The target was the fatty acid-binding protein-like protein of Saccoglossus kowalevskii.

Target sequence: MAFQGKWKHVNDDDQFDAFLDALGANALAKKVAKEIHPTFEYEKDGDTYIMRFVGFGGPTTRECKFKDGEEFDHPASIIAPGETRKVVAKILSDTAVELKTTSGTPDISEVREVVGEGEMTNTITYGTVSCKRFFKKVTE

Starting antibody Fv, with heavy (HC) and light (LC) chains each numbered sequentially: VH: EVQLVQSGAEVKKPGASVKVSCKASGYLEQSPRAHWVRQAPGQGLEWMGRIDTDNGGTNYAQKFQGRVTMTRDTSISTAYMELSRLRSDDTAVYYCARVVLLYWGQGTLVTVSS VL: QSVLTQPPSVSEAPRQRVTISCSGSSSNFEDLDIHWYQQLPGKAPKLLIYYNDDRVAGVSDRFSGSKSGTSASLAISGLQSEDEADYYCAAEDESLGTWVFGGGTKLTVL

Folding the sequences together gives this model.
């Protein structure tokens, strides 16, 4: 799976500020979201996917496991800093995974997609507003 | 959980140099900028400069140009500030800070005396 | 380079309200966003107010910030002895990632 590996946030598109406004972020929360460049990691083990988060809480100290089409508990993140949400992951292809909130707040959906050599985007949608976050593969 | 931990106090003679370290832990390891601010005894806060920890790019306050060098070691999430040609009025507590100066280290007292 | 000016000291009685002013020396002060820090004796500075009036999570609602034209203010209501500290206004030049601090104001609660 091409999206396996460690991916570090590097930049956002010009809709990110408006997206955070739609989520209700104040000026400090927006600045923190722009100042921290989280890293996440995907690993496939048989038909199970392991997703690890770095950014909040230090090194890879949070992980969750999911199978294609199954609901799982998604930990808090910079974009969804509240409590754990219920999320369904769909493996769209070798290069793309979709995550949709099924229960909890915020009610967001995400498409994480490998779009070039060592480049991944996360397209995040909340209601009618969406943004793109850009990631690069960590080769170290 | 999240911390900035600085190196210990130092005593230096005029003309020497000092290098202060600041180790980030938690998600601060992934903030892109580390700032250095100093405070002489009984005085206000004075911004010295910043380093972009991702690429090593720096911007120094004019007062410190030519005497300050800021570096980093990303493998251990540590930023450094080195001040050369020390004089007695460089006696101060030196702070590192990150994320719009929201997170601060505990401070490092540098005393410059003959 | 912008200069931020604060009174060197202010004082007020317990349970009263005090304001601390911050002003700029140039016309571009209106374009600055002002942040406020508290520094207790022997401690590192603590961010209280970001972006003129946004209170940091966990900071008491007794602290508030405001800004108009040529001046910004930090207000502290219901003064308590633990509010005795030095207070700094600060601004960031976001394009350069550089910072400037005001000279600081010592608050005494009498």
């Amino acid at each position: 799976m091409a999206f396996q590996g460690k991916w570090k946030h590097v930049n956002d598109d010009d809709q990110f500020d408006a997206f955070l406004d739609a989520l209700g972020a104040n000026a400090l929360a927006k600045k923190v979201a722009k100042e921290i460049h989280p890293t996440f990691e995907y690993e496939k083990d048989g038909d199970t996917y392991i997703m690890r988060f770095v950014g909040f809480g230090g090194p890879t100290t949070r992980e969750c496991k999911f199978k294609d089409g199954e609901e799982f508990d998604h930990p808090a993140s910079i974009i969804a800093p509240g409590e754990t949400r219920k999320v369904v992951a769909k493996i769209l292809s070798d290069t793309a995974v979709e995550l949709k909130t099924t229960s909890g707040t915020p009610d967001i959906s995400e498409v994480r997609e490998v779009v070039g050599e060592g480049e991944m985007t996360n397209t995040i949608t909340y209601g009618t507003v969406s943004c793109k976050r850009f990631f690069k593969k960590v080769t170290e | 959980e999240v911390q900035l931990v600085q190196s210990g106090a130092e005593v230096k003679k005029p003309g020497a140099s000092v290098k202060v370290s600041c180790k980030a832990s938690g998600y601060l390891e992934q903030s892109p900028r580390a700032h250095w601010v100093r405070q002489a005894p009984g005085q206000g806060l004075e911004w010295m400069g910043r380093i972009d920890t991702d690429n090593g790019g720096t911007n120094y306050a004019q007062k410190f140009q030519g005497r300050v060098t800021m570096t980093r070691d990303t493998s251990i999430s540590t930023a450094y500030m080195e001040l050369s040609r020390l004089r007695s009025d460089d006696t101060a507590v030196y702070y590192c800070a990150r994320v719009v100066l929201l997170y601060w280290g505990q401070g490092t007292l540098v005393t410059v005396s003959s | 380079q912008s200069v931020l000016t604060q009174p060197p000291s202010v004082s007020e009685a317990p349970r009263q309200r005090v304001t601390i002013s911050c002003s700029g020396s140039s016309s571009n002060f209106e374009d600055l966003d002002i942040h406020w820090y508290q520094q207790l004796p022997g401690k590192a500075p603590k961010l209280l107010i970001y972006y003129n009036d946004d209170r940091v999570a966990g900071v008491s609602d007794r602290f508030s910030g405001s800004k108009s034209g040529t001046s910004a203010s930090l207000a502290i209501s219901g003064l308590q002895s633990e509010d005795e500290a030095d207070y700094y206004c600060a601004a960031e030049d976001e394009s350069l990632g550089t910072w400037v601090f005001g000279g600081g104001t010592k608050l005494t609660v009498l």

All structures and binding outcomes were computed, and none were measured.

## Design 1: HC S31A

HC S31A was predicted to be favorable for binding. Serine and alanine both only grazed target E35 and I36 from CDR-H1, so the contacts did not explain why removing the hydroxyl helped. This design became the current lead.

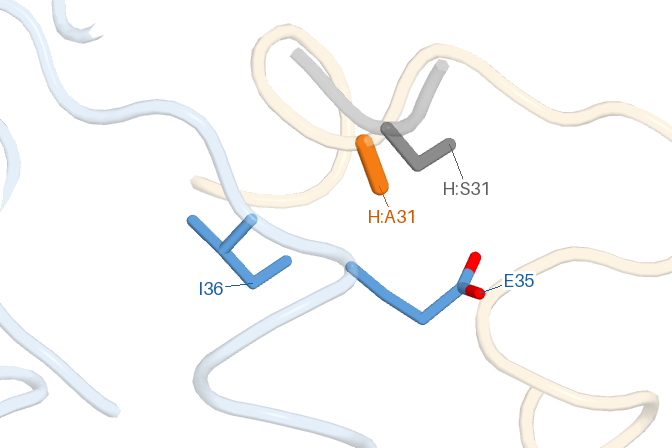
HC S31A beside target E35 and I36, with the old side chain gray, the new one orange and target residues blue. Only one of the repeated predictions is pictured each time, with dashes for its possible hydrogen bonds; the text follows the consensus of the predictions, so the two can differ.

## Design 2: HC R33D, LC Y51F, LC E92D

For HC R33D, LC Y51F and LC E92D together, the predicted outcome was a large loss of affinity. In the current lead, HC R33 and LC E92 formed salt bridges with target E35 and K31, respectively, and LC Y51 rested against target A27. The variant could not be placed reliably. Repulsion between HC D33 and target E35 was a plausible cause, but was not isolated. None of the three was kept.

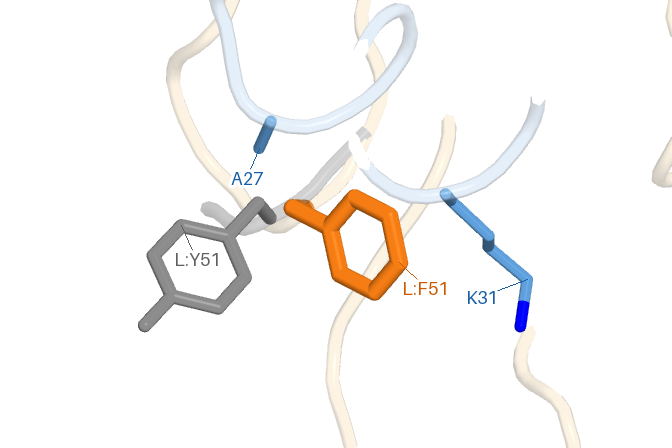
LC Y51F with target A27 and K31.

## Design 3: HC Y27L, HC D54L, HC L102F

The variant with HC Y27L, D54L and L102F was expected to bind far more weakly than the current lead and was dropped. HC Y27 had lain against target I36, F56 and G57, HC D54 had paired with target K8, and HC L102 had skimmed target V32. No dependable pose emerged. Losing an aromatic ring, a salt bridge or both may have been responsible.

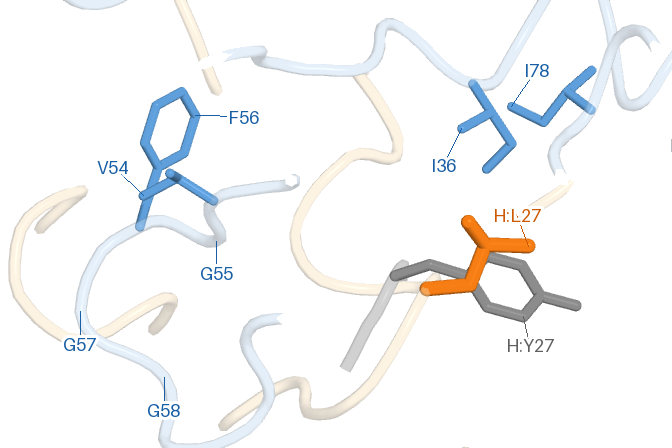
HC Y27L with target I36, F56 and G57.

## Design 4: HC A31S, HC D54N, LC N28G

Once HC A31S, HC D54N and LC N28G were made, the modelled interaction was severely undermined. The first reversed the earlier gain, the second removed the charge facing target K8, and the third altered a residue with no consistent target contact. The binding mode became uncertain, the three effects could not be separated, and the current lead stood.

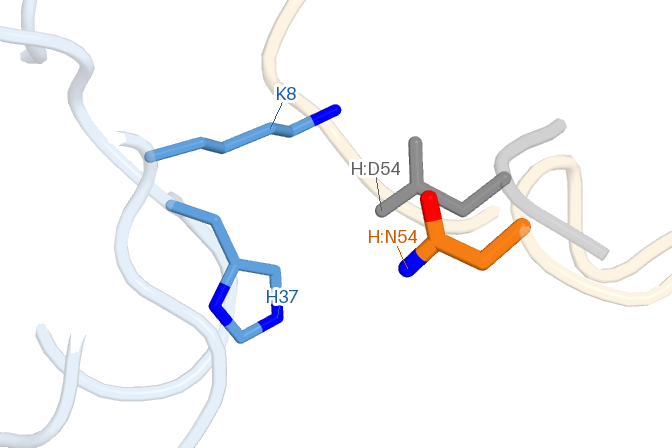
HC D54N with target K8 and H37.

## Design 5: HC Y27W, HC D54Y, LC Y50W

Combining HC Y27W, HC D54Y and LC Y50W was computed to be strongly unfavorable. LC Y50, a framework residue, had lain against target A27, L28 and K31. The tryptophans may have crowded sites that accommodated tyrosine, while HC Y54 lacked the charge to pair with target K8. No reliable pose was available to check this, and the design was set aside.

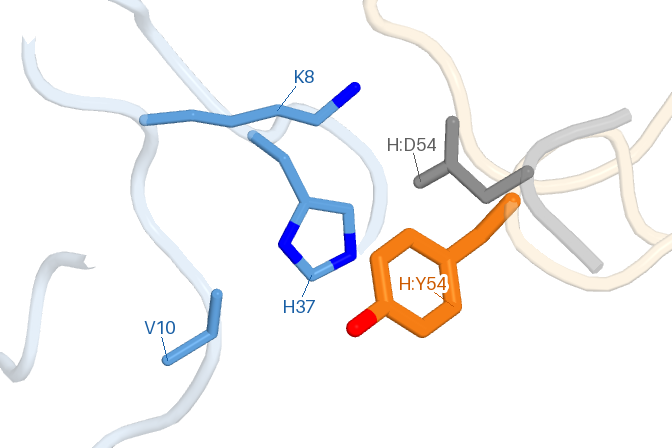
HC D54Y, laid onto the earlier design's pose, with target K8, V10 and H37.

## Design 6: HC D54Y

For HC D54Y alone, the prediction was a large loss of affinity. The CDR-H2 aspartate had formed a salt bridge with target K8, and a bulky, neutral ring in its place was enough to leave the Fv without a credible pose. Lost charge, added size or both could have accounted for this. The aspartate stayed.

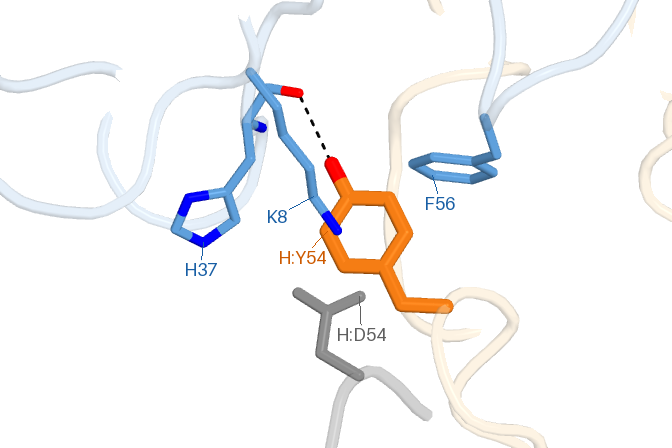
HC D54Y with target K8, H37 and F56.

## Design 7: HC R33Y

The HC R33Y variant was expected to bind about as tightly as the current lead. Arginine's salt bridge with target E35 gave way to a glancing tyrosine contact. That ion pair apparently contributed little, as can happen when the cost of shedding water offsets the attraction. The current lead was retained.

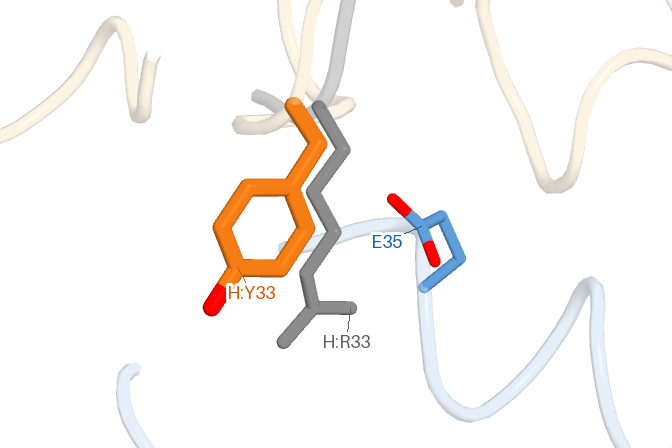
HC R33Y with target E35.

## Design 8: LC D54L

With LC D54L in place, the predicted interaction was greatly weakened. This CDR-L2 aspartate had hydrogen-bonded to the backbone of target A27, at the start of a helix, where free amide groups often attract a carboxylate. Leucine only brushed that residue, the pose shifted, and HC Q30 lost contact with target V54. The hydrogen bond may therefore have helped orient the whole Fv. The substitution was discarded.

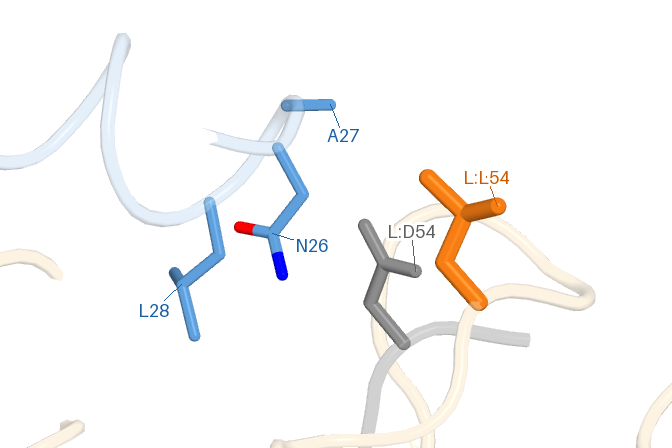
LC D54L with target N26, A27 and L28.

## Design 9: HC Q30T, HC R33N, LC Y50V

HC Q30T, HC R33N and LC Y50V were together predicted to be highly unfavorable and were not kept. HC T30 preserved the backbone hydrogen bond with target H37 but exchanged packing against target P38 and V54 for G55. HC N33 replaced the salt bridge to target E35 with a hydrogen bond. LC V50 still reached target L28, but no longer A27 or K31. Reduced coverage by the shorter side chains was a likely contributor.

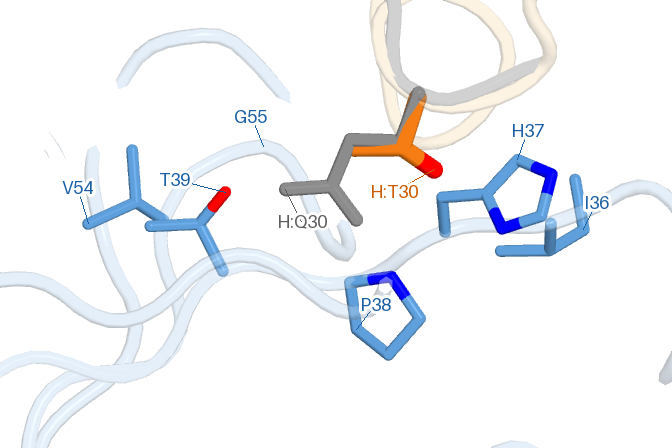
HC Q30T with target H37, P38, V54 and G55.

## Design 10: HC R33E

The computed outcome for HC R33E was a steep fall in affinity. An acid replaced the salt-bridge partner of target E35, and no trustworthy pose was found. Since neutral tyrosine had been tolerated, repulsion seemed a better explanation than the missing bridge. Arginine was kept.

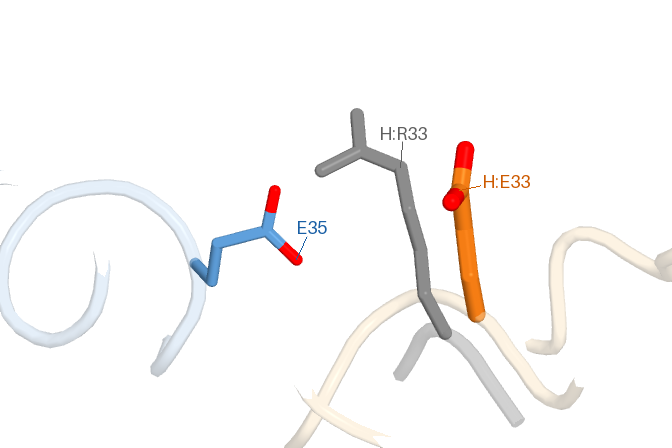
HC R33E with target E35.

## Design 11: HC R33I

The HC R33I variant was expected to hold the target roughly as well as the current lead, which it did not replace. Isoleucine gave up the salt bridge and scarcely reached target E35. Both an aromatic and a branched aliphatic residue had now been tolerated, suggesting that the positive charge was dispensable.

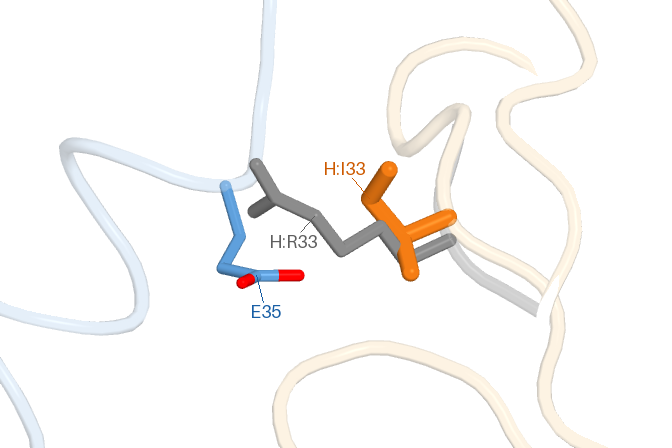
HC R33I with target E35.

## Design 12: HC G26Y, HC D54Q, LC Y50E

After HC G26Y, HC D54Q and LC Y50E were introduced, the modelled interaction was much weaker. The Fv docked differently. HC G26 had grazed target V54 and P59, whereas tyrosine met target R62, P75 and A76. HC Q54 lay against target F56 instead of pairing with K8. LC E50 traded tyrosine's packing for contact with target N26 and A27 and hydrogen bonds to the A27 and L28 backbone. These new contacts apparently did not make up for those lost, and the design was dropped.

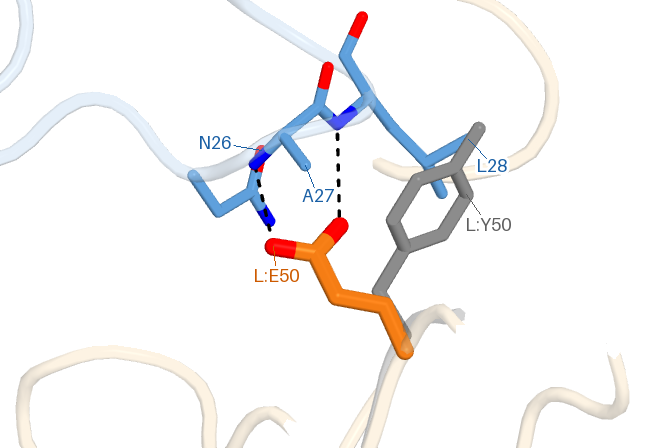
LC Y50E with target N26, A27 and L28, the old binder laid onto the new pose.

## Design 13: HC V100M

HC V100M was predicted to be very unfavorable. The CDR-H3 valine had sat against target K31 and E35, but methionine kept only K31. Elsewhere, LC Y50 lost its packing against target K31, and HC Q30 left target P38 while gaining a hydrogen bond to target K8. The longer side chain probably disturbed a close fit against the helix, so valine remained.

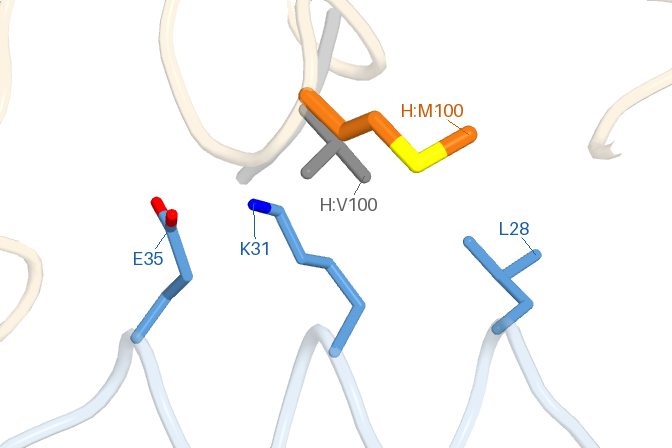
HC V100M with target L28, K31 and E35.

## Design 14: HC V99I

For HC V99I, the predicted outcome was a large drop in affinity. This CDR-H3 valine had nestled against target V32, and with isoleucine the Fv had no well-defined placement. There may have been little room to enlarge a side chain branched so close to the backbone. The current lead was unchanged.

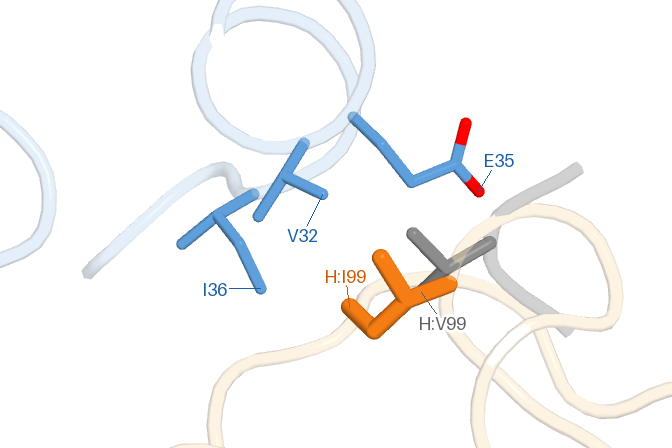
HC V99I with target V32, E35 and I36.

## Design 15: HC V99L, LC D33H, LC D54E

The variant carrying HC V99L, LC D33H and LC D54E was expected to bind more tightly, and it became the current lead. HC L99 contacted target I36 where valine had met V32. Leucine branches farther from the backbone than isoleucine, which may have let it fit the same volume more easily.

LC E54 kept the hydrogen bond to the target A27 backbone and added packing against target N26 and A27, consistent with the longer reach of glutamate. Neither residue at LC 33 made a stable target contact, and HC V100 lost its packing against target E35. No single substitution could be credited with the gain.

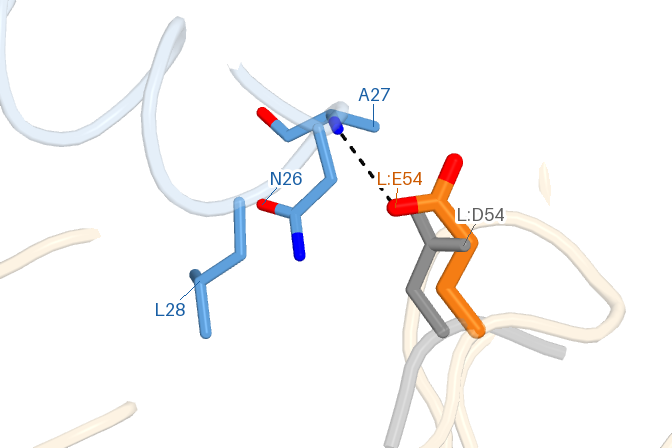
LC D54E with target N26, A27 and L28.

## Design 16: HC R33H

Once HC R33H was made, the predicted interaction was essentially preserved. Arginine only skimmed target E35 in the current lead, whereas histidine hydrogen-bonded to it. The added bond brought no evident benefit, again suggesting that this contact offered little to gain. Histidine was not adopted.

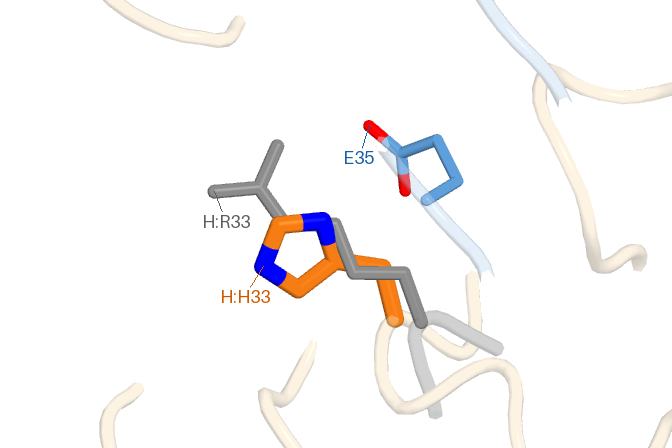
HC R33H with target E35.

## Design 17: HC Y27K, HC P32Q, HC R33E

HC Y27K, P32Q and R33E were jointly computed to be unfavorable and were not carried forward. HC K27 only grazed target I36, giving up tyrosine's packing there and against target F56 and G57, and HC Q30 lost target V54. HC Q32 kept proline's contact with target H37 and added packing against target E35 and hydrogen bonds to both.

HC E33 made closer contact with target E35 than arginine had, including a backbone hydrogen bond, but brought like charges together. Lost aromatic packing and repulsion plausibly outweighed the new bonds.

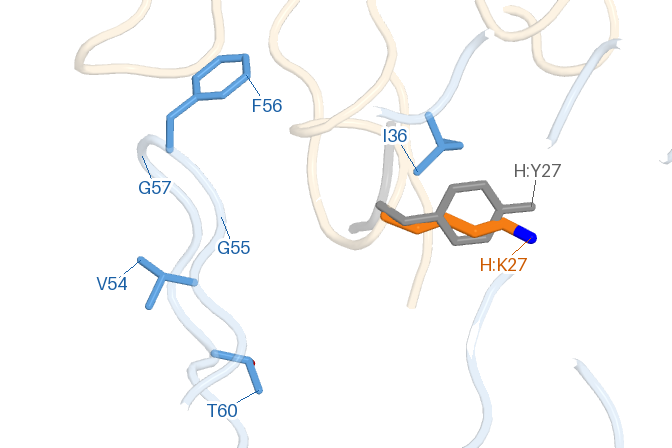
HC Y27K with target I36, F56 and G57.

## The lead and the target's preferences

The best design overall was design 15: VH: EVQLVQSGAEVKKPGASVKVSCKASGYLEQAPRAHWVRQAPGQGLEWMGRIDTDNGGTNYAQKFQGRVTMTRDTSISTAYMELSRLRSDDTAVYYCARLVLLYWGQGTLVTVSS VL: QSVLTQPPSVSEAPRQRVTISCSGSSSNFEDLHIHWYQQLPGKAPKLLIYYNDERVAGVSDRFSGSKSGTSASLAISGLQSEDEADYYCAAEDESLGTWVFGGGTKLTVL

It carried HC S31A, HC V99L, LC D33H and LC D54E. It was predicted to bind far better than the starting Fv, with a confidently modelled interface.

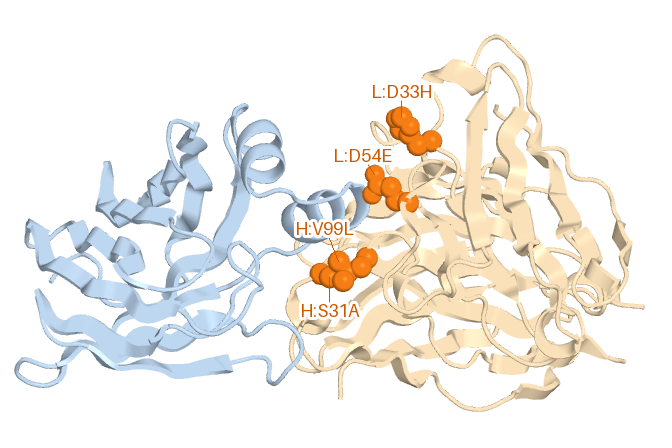
The final complex, with the target pale blue, the binder pale orange and side chains that differ from the start as orange spheres.

The predictions favored acids at separate points of the interface: HC D54 opposite target K8, and aspartate or glutamate at LC 54 against the target A27 backbone. LC E92 and E94 also paired with target K31, although neither was tested alone.

Along the target helix, the favored arrangement was hydrophobic and sensitive to shape, with leucine at HC 99 against I36, a compact valine at HC 100 against K31, and LC Y50, Y51 and V56 covering A27 and L28. In CDR-H1, it placed HC Y27 over target I36, F56 and G57, and HC Q30 and P32 along target H37, with alanine preferred to serine at HC 31. The tyrosines, HC Q30 and HC P32 were changed only in combinations, so their individual requirements remained uncertain.

HC 33 accepted arginine, tyrosine, isoleucine or histidine, but the predictions argued against an acid there, next to target E35. They also disfavored isoleucine at HC 99, methionine at HC 100, and giving up the carboxylate at position 54 of either binder chain.